Mutations to a nanobody against sulfurtransferase TusA

The target is sulfurtransferase TusA from Rhodobacterales: MDSVETIDATGLLCPLPVLKLRKRLKSLAPGDCIEMLADDPAAIVDVPHFCTEAGHELLAATEKSGVQVYIVRKAVADIPTP

The starting nanobody, numbered sequentially along its chain, is: QVQLQESGGGLVQAGGSLRLSCAASGRTDSIRRMGWFRQAPGKEREFVAAIYLDFGFTNYADSVKGRFTISRDNAKNTVYLQMNSLKPEDTAVYYCAAKSYDNYKNEYDYWGQGTQVTVSS

Predicted structure:
Amino acid sequence: MDSVETIDATGLLCPLPVLKLRKRLKSLAPGDCIEMLADDPAAIVDVPHFCTEAGHELLAATEKSGVQVYIVRKAVADIPTP
Amino acid sequence: QVQLQESGGGLVQAGGSLRLSCAASGRTDSIRRMGWFRQAPGKEREFVAAIYLDFGFTNYADSVKGRFTISRDNAKNTVYLQMNSLKPEDTAVYYCAAKSYDNYKNEYDYWGQGTQVTVSS
Repeated sequence: MDSVETIDATGLLCPLPVLKLRKRLKSLAPGDCIEMLADDPAAIVDVPHFCTEAGHELLAATEKSGVQVYIVRKAVADIPTP
Repeated sequence: QVQLQESGGGLVQAGGSLRLSCAASGRTDSIRRMGWFRQAPGKEREFVAAIYLDFGFTNYADSVKGRFTISRDNAKNTVYLQMNSLKPEDTAVYYCAAKSYDNYKNEYDYWGQGTQVTVSS
């Protein structure tokens, strides 16, 4: 199995992409990575902000042909989730 | 459409090395991720390694970490799998696979025909 799961947040508007990302990260082990696809312009600001606030590492944020790709690594430290 | 062509498979002694290549053609600008899977006789196809073409992030199956390295040459639309310290259990058909930007599922959408790697003791 490919160890980087894809979650589809395309078609979702703020705050839904971040909420979906947060929910899926809860089920991952520390150090695991996830890929999220999105197309809401607000996610460009919201995803980095969420990662900073929650202590997750944003490994990549790119956009091509209207699809944003975010690679996020779940925090290895014990940080409470909201 | 995207077409994938693997090369570089063959017979090698345990402890040896091989380098696999996968050349992509067609709508290669639509690819976000390329990788390698393998399938031994009687076993399920398993993930080996993948790389994101635009930013170079790589990930590996635990069974190959430290021995295999995936790399890319975007000018040639090609990815490589450098396989070192080969073991008989690495014997399999190796498949190149690609995932496009418009594929939102976990499954890869393009597959090559496979190249045989045989590691003898």

Every structure and outcome here is a computer prediction, and none has been measured.

Trial 1. The model suggests that R32K, Y52P and N106I leave affinity far lower than before. In the starting design, the running best, CDR1's R32 forms a salt bridge with target E35, CDR2's Y52 hydrogen-bonds to the same glutamate, and CDR3's N106 hydrogen-bonds to the backbone of target T6. Proline and isoleucine side chains cannot make such bonds, but the mutant has no reliable pose to show which change matters.

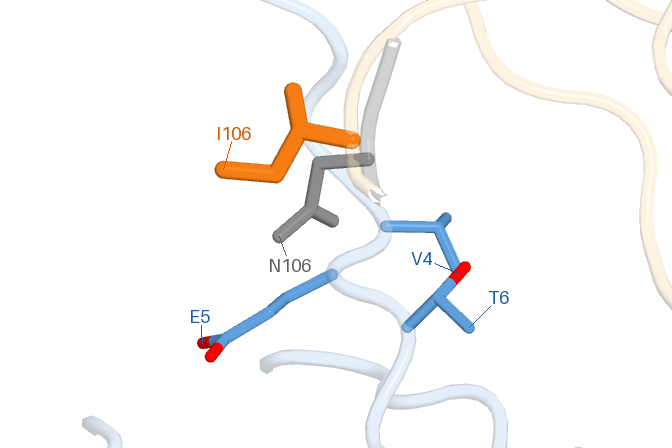
N106I, laid onto the earlier pose, near target V4, E5 and T6, with the old side chain gray, the new one orange and the target blue. Here and below, any dashes link polar atoms that lie close in one sampled model; the discussion ignores those that don't recur across predictions.

Trial 2. For R32T with Y108S, the predicted effect on binding is strongly unfavorable. The binder's R32 pairs with target E35 and rests on L37, while Y108 in CDR3 lies against target D2 and hydrogen-bonds to it. Both replacements are probably too short to reach, though the model cannot place this mutant with confidence.

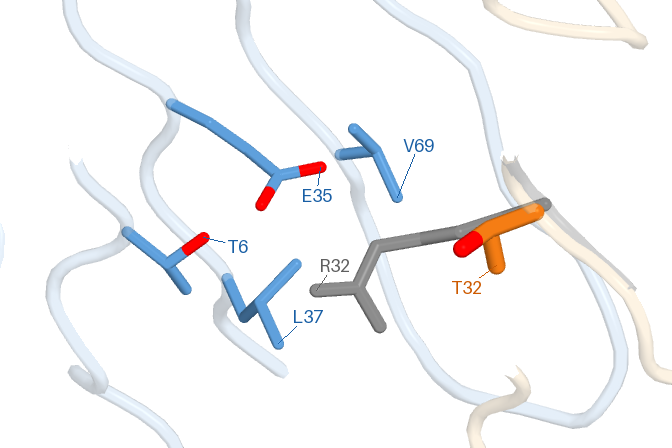
R32T, laid onto the earlier pose, near target T6, E35 and L37.

Trial 3. The F57L, N59Y, K105T mutant looks like a wash in the prediction. In CDR2, leucine keeps phenylalanine's contacts with target L59 and I71, suggesting that this greasy patch does not require a ring. The binder's Y59 gives up hydrogen bonds to target D2 and S3, keeps V4 and adds C33, so packing may offset polar losses. CDR3 position 105 only grazes target T6 either way. The starting design remains the running best.

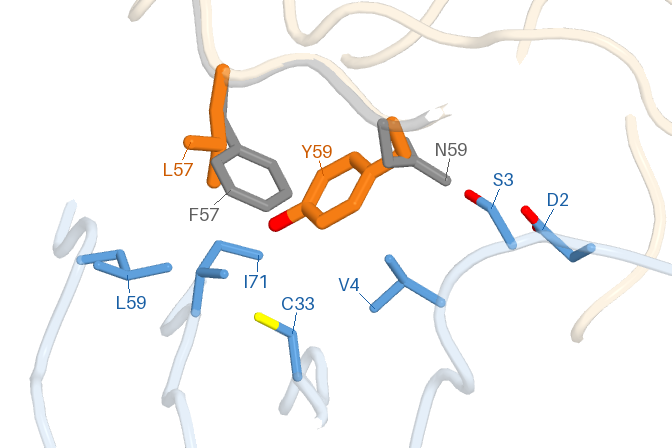
N59Y and F57L with target D2, S3, V4, C33, L59 and I71.

Trial 4. Predicted binding under R32H, R33D and K99L is severely impaired. The two CDR1 arginines form salt bridges with target E35 and D2, whereas CDR3's K99 only brushes target T6. Histidine is mostly uncharged and aspartate should repel target D2, so charge is a plausible cause, although no dependable pose emerges.

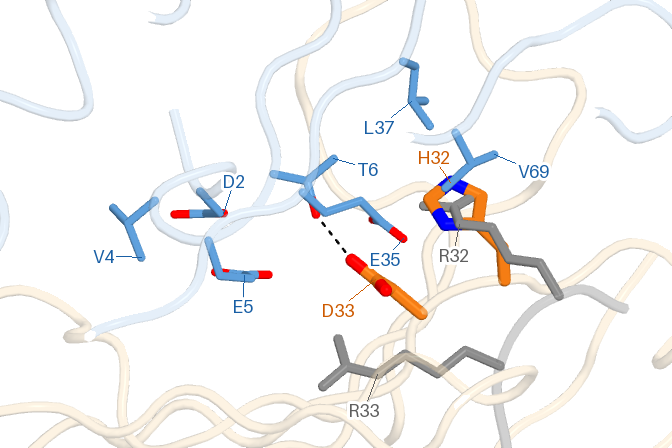
R32H and R33D with target D2, V4, E35 and L37.

Trial 5. Y101H with N103Y, both in CDR3, seems to hurt predicted binding. The binder's Y101 lies across target K64 and V69, and the smaller, more polar histidine keeps only K64. Position 103 loses its faint contact with target L37. Elsewhere, the binder's K99 gains a hydrogen bond to target T6 and its N59 loses one to target S3. Uncovering the valine may be the main cost.

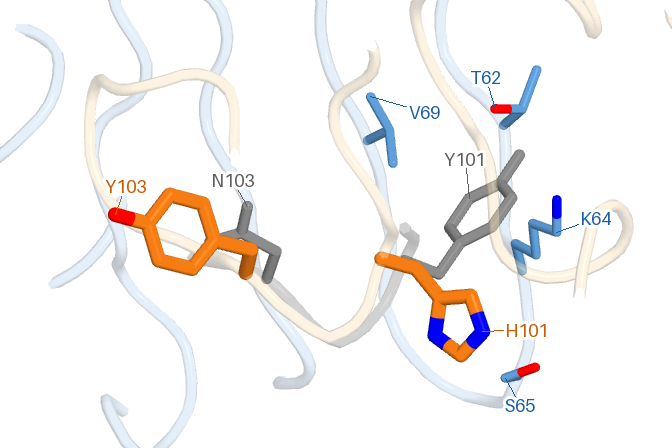
Y101H and N103Y with target T62, K64 and V69.

Trial 6. The model suggests that Y52R alone leaves affinity far below that of the running best. The binder's tyrosine hydrogen-bonds to target E35 while its ring presses against E35 and I71. Arginine might seem a natural partner for glutamate, yet the mutant finds no convincing pose. The site probably needs the ring's shape, or has no use for another positive charge near the binder's R32.

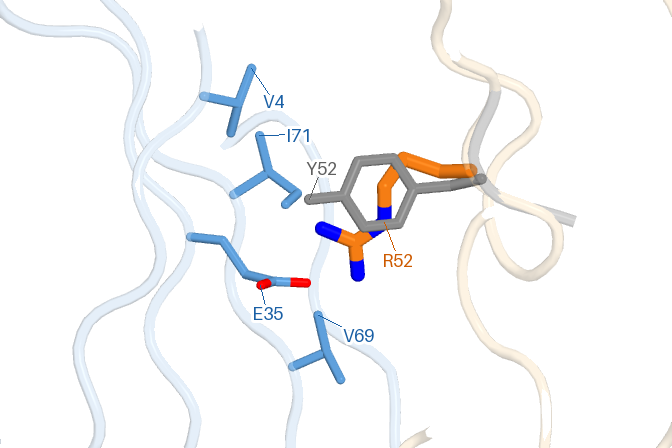
Y52R, laid onto the earlier pose, near target E35, V69 and I71.

Trial 7. For D54E with Y104K, the predicted effect on binding is favorable. In CDR2, D54 hardly reaches target K64, but glutamate, one carbon longer, forms a salt bridge with it. In CDR3, lysine keeps tyrosine's packing against target D8, T10 and L37, and its charge may suit the nearby aspartate, although no salt bridge appears there. The credit cannot be divided, and both mutations enter the running best.

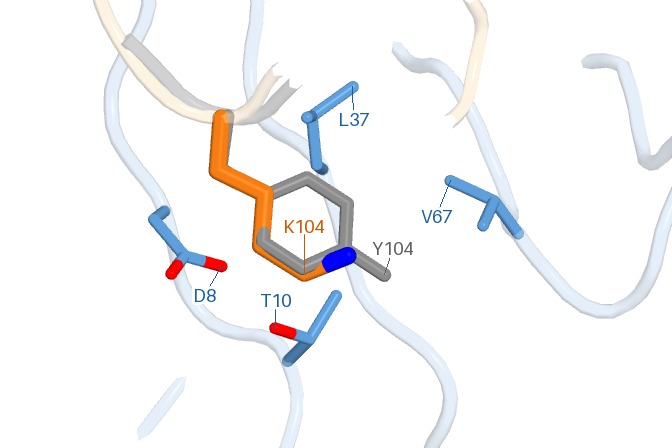
Y104K with target D8, T10 and L37.

Trial 8. The D29L, R32Y mutant looks like a large step backward in the model. CDR1 position 29 skims target K64 before and after. The binder's Y32 replaces the salt bridge to target E35 with a hydrogen bond and shifts from target L37 to V69. The binder's R33 and K99 now pair with that glutamate, while its E54 loses target K64. This rearrangement appears to be a poor substitute for the original charge pairs.

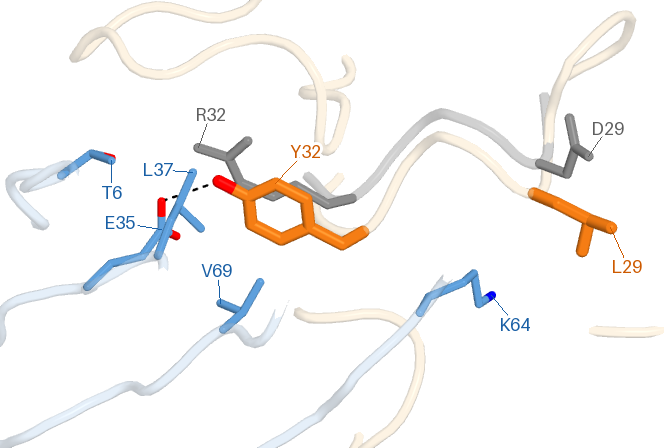
R32Y and D29L with target E35, L37, K64 and V69.

Trial 9. Under R33A and F57Y, computed binding is badly impaired. Alanine removes the binder's salt bridge to target D2 and its contact with V4, while tyrosine keeps target L59 and I71 but loses C33. The binder's Y108 also lets go of target D2. That aspartate gains backbone-mediated hydrogen bonds with the binder's N59 and D62, but sits close to D62's negative charge. Losing its positive partner probably unsettles the target's N-terminus.

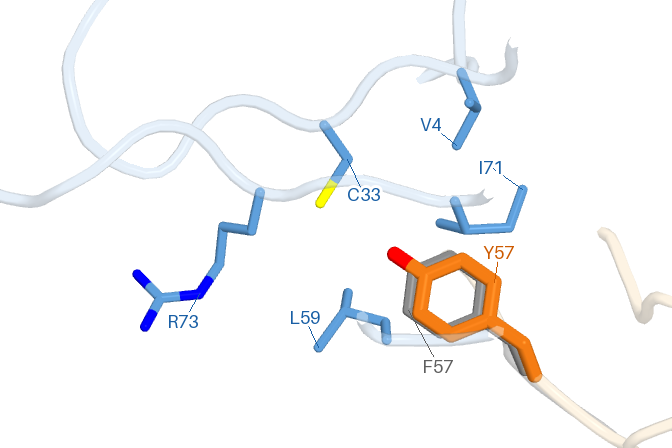
F57Y with target C33, L59 and I71.

Trial 10. The combination of R32Y, F55Y and K105Y seems to hurt modelled binding. As in trial 8, the binder's Y32 hydrogen-bonds to target E35, its R33 takes up the salt bridge, and its E54 loses the one to target K64, although its D29 now pairs with that lysine. In CDR2, Y55 gains a hydrogen bond to the backbone of target A61 but leaves I71. Position 105 stays marginal. The recurring rearrangement suggests that tyrosine is a poor stand-in for R32.

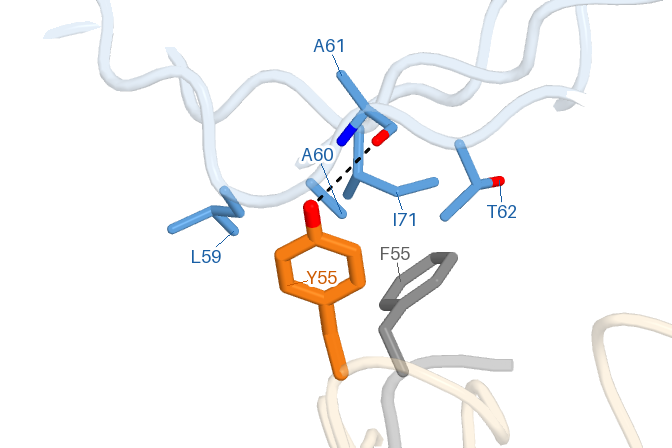
F55Y with target A60, A61, T62 and I71.

Trial 11. The model suggests that F55L with K104L leaves affinity much lower than before. The binder's L55 holds target A60 and T62 but not I71. Its L104 keeps only target D8, losing T10 and L37. Both sites shed packing, and an uncharged, branched side chain beside an aspartate is plausibly a poor exchange for lysine.

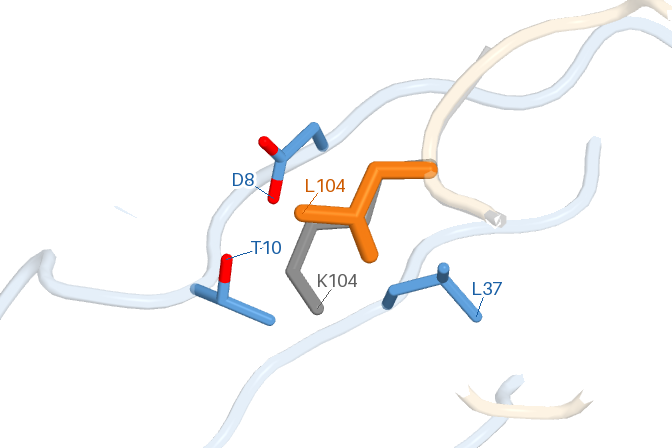
K104L with target D8, T10 and L37.

Trial 12. For R32S, F57Y and K99W, the computed effect on binding is heavily unfavorable. Serine cannot reproduce the binder's salt bridge to target E35. Tyrosine brings a hydroxyl to the nonpolar patch of target C33, L59 and I71, and bulky tryptophan replaces a lysine that hydrogen-bonds to target T6 in the running best. Without a trustworthy pose, any of these could be responsible.

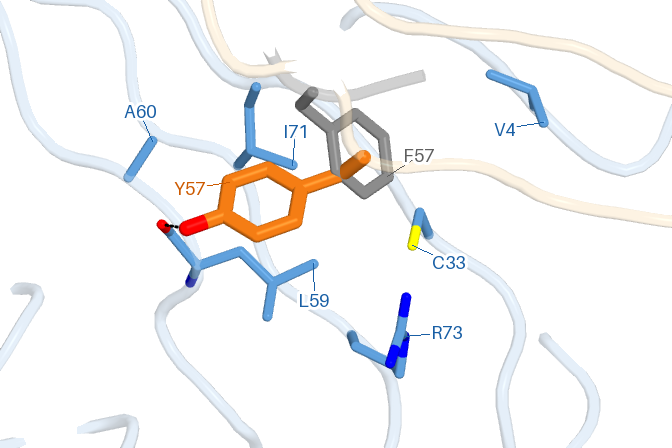
F57Y with target C33, L59 and I71.

Trial 13. The R32I, Y52A, Y101W mutant looks like a major step backward in the prediction. It strips the binder of both side chains that bond to target E35 and enlarges the ring lying over target K64 and V69. Leaving the glutamate unpartnered is a likely cause, but the pose is too uncertain to tell, and tryptophan cannot be judged separately.

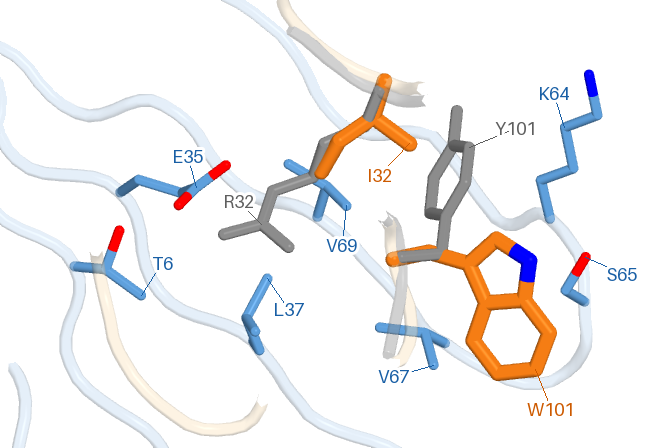
R32I and Y101W, laid onto the earlier pose, near target E35, L37, K64 and V69.

Trial 14. Predicted binding under F55T, T58P and K105G is improved. The binder's F55 rests on target A60, T62 and I71, whereas threonine only grazes A60 and T62. CDR2 position 58 has no stable contact before or after, and position 105 still just brushes target T6. The contacts do not explain the gain, though proline and glycine may alter the loops' shapes. All three mutations join the running best, and lost contact with target I71 now seems a weak explanation for trials 10 and 11.

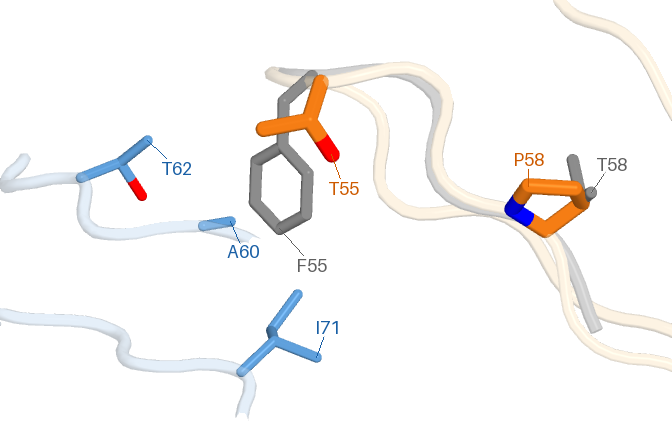
F55T and T58P with target A60, T62 and I71.

Trial 15. R33S with Y108K seems to hurt predicted binding greatly. Both original binder residues hold target D2, the arginine by a salt bridge and the tyrosine by a hydrogen bond and packing. The model cannot settle on a pose for the mutant, so a lysine at 108 apparently does not make up for the charge removed from 33.

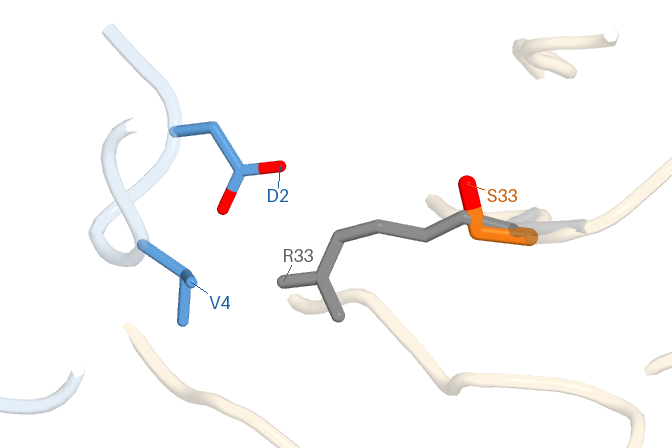
R33S, laid onto the earlier pose, near target D2 and V4.

Trial 16. The model suggests that K104I alone leaves affinity lower than before. Isoleucine keeps target D8 and L37 but loses T10, and the binder's F57 slips off target C33. Tyrosine and lysine both reach target T10, while leucine and isoleucine do not, which suggests that this position prefers a long side chain with a polar end.

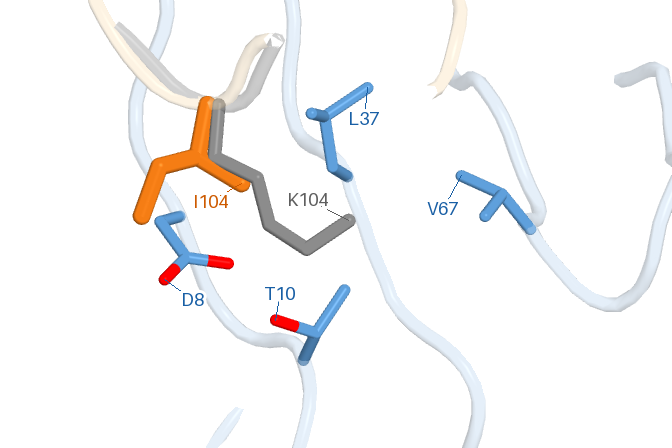
K104I with target D8, T10 and L37.

Trial 17. For R33K alone, the predicted effect on binding is favorable. Lysine keeps the salt bridge to target D2 while giving up V4. The binder's N59 regains hydrogen bonds to target D2 and S3, its E54 packs against target K64, and its F57 loses target C33. The slimmer positive group may let the target's N-terminus settle against CDR2. The mutation is carried forward.

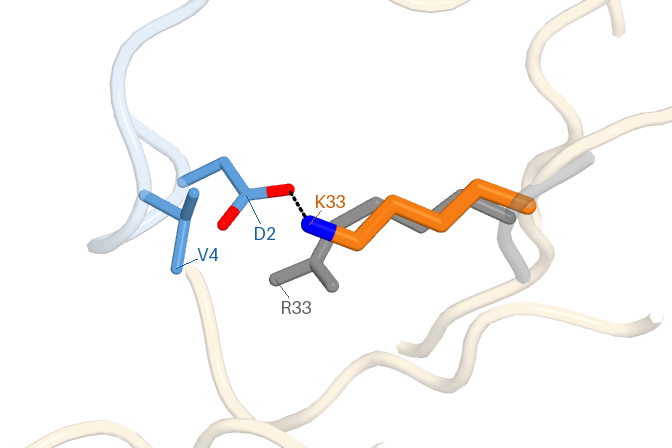
R33K with target D2 and V4.

The best design overall carries R33K, D54E, F55T, T58P, Y104K and K105G, and is predicted to bind far better than the start, with a confidently modelled interface: QVQLQESGGGLVQAGGSLRLSCAASGRTDSIRKMGWFRQAPGKEREFVAAIYLETGFPNYADSVKGRFTISRDNAKNTVYLQMNSLKPEDTAVYYCAAKSYDNKGNEYDYWGQGTQVTVSS

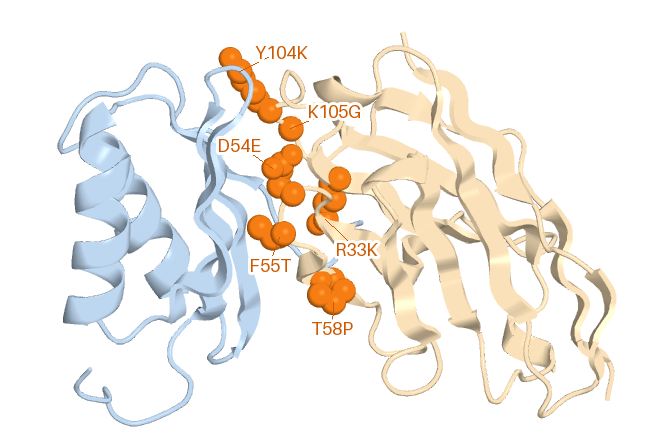
The final complex, with the target pale blue, the binder pale orange and the side chains that differ from the start as orange spheres.

The predictions favor a binder that answers target E35 and D2 with positive charge and hydrogen bonds. At target E35, that means R32 and Y52. Every trial replacing either fares worse, though only Y52 is changed alone. At target D2, it means a positive residue at binder position 33, preferably lysine, supported by Y108 and N59.

Around that core, the predictions favor E54 to reach target K64, Y101 to cover target K64 and V69, and K104 to span target D8, T10 and L37. The binder's N106 keeps its hydrogen bond to the backbone of target T6, and its position 57 appears to suit phenylalanine or leucine against target L59 and I71. T55, P58 and G105 are favored only as a set.

The predictions argue against neutral or acidic residues at binder position 33, arginine at 52, and branched hydrophobic residues at 104. More tentatively, because these changes never come alone, they also argue against replacing R32 or Y108, putting tyrosine at 57, or putting histidine at 101.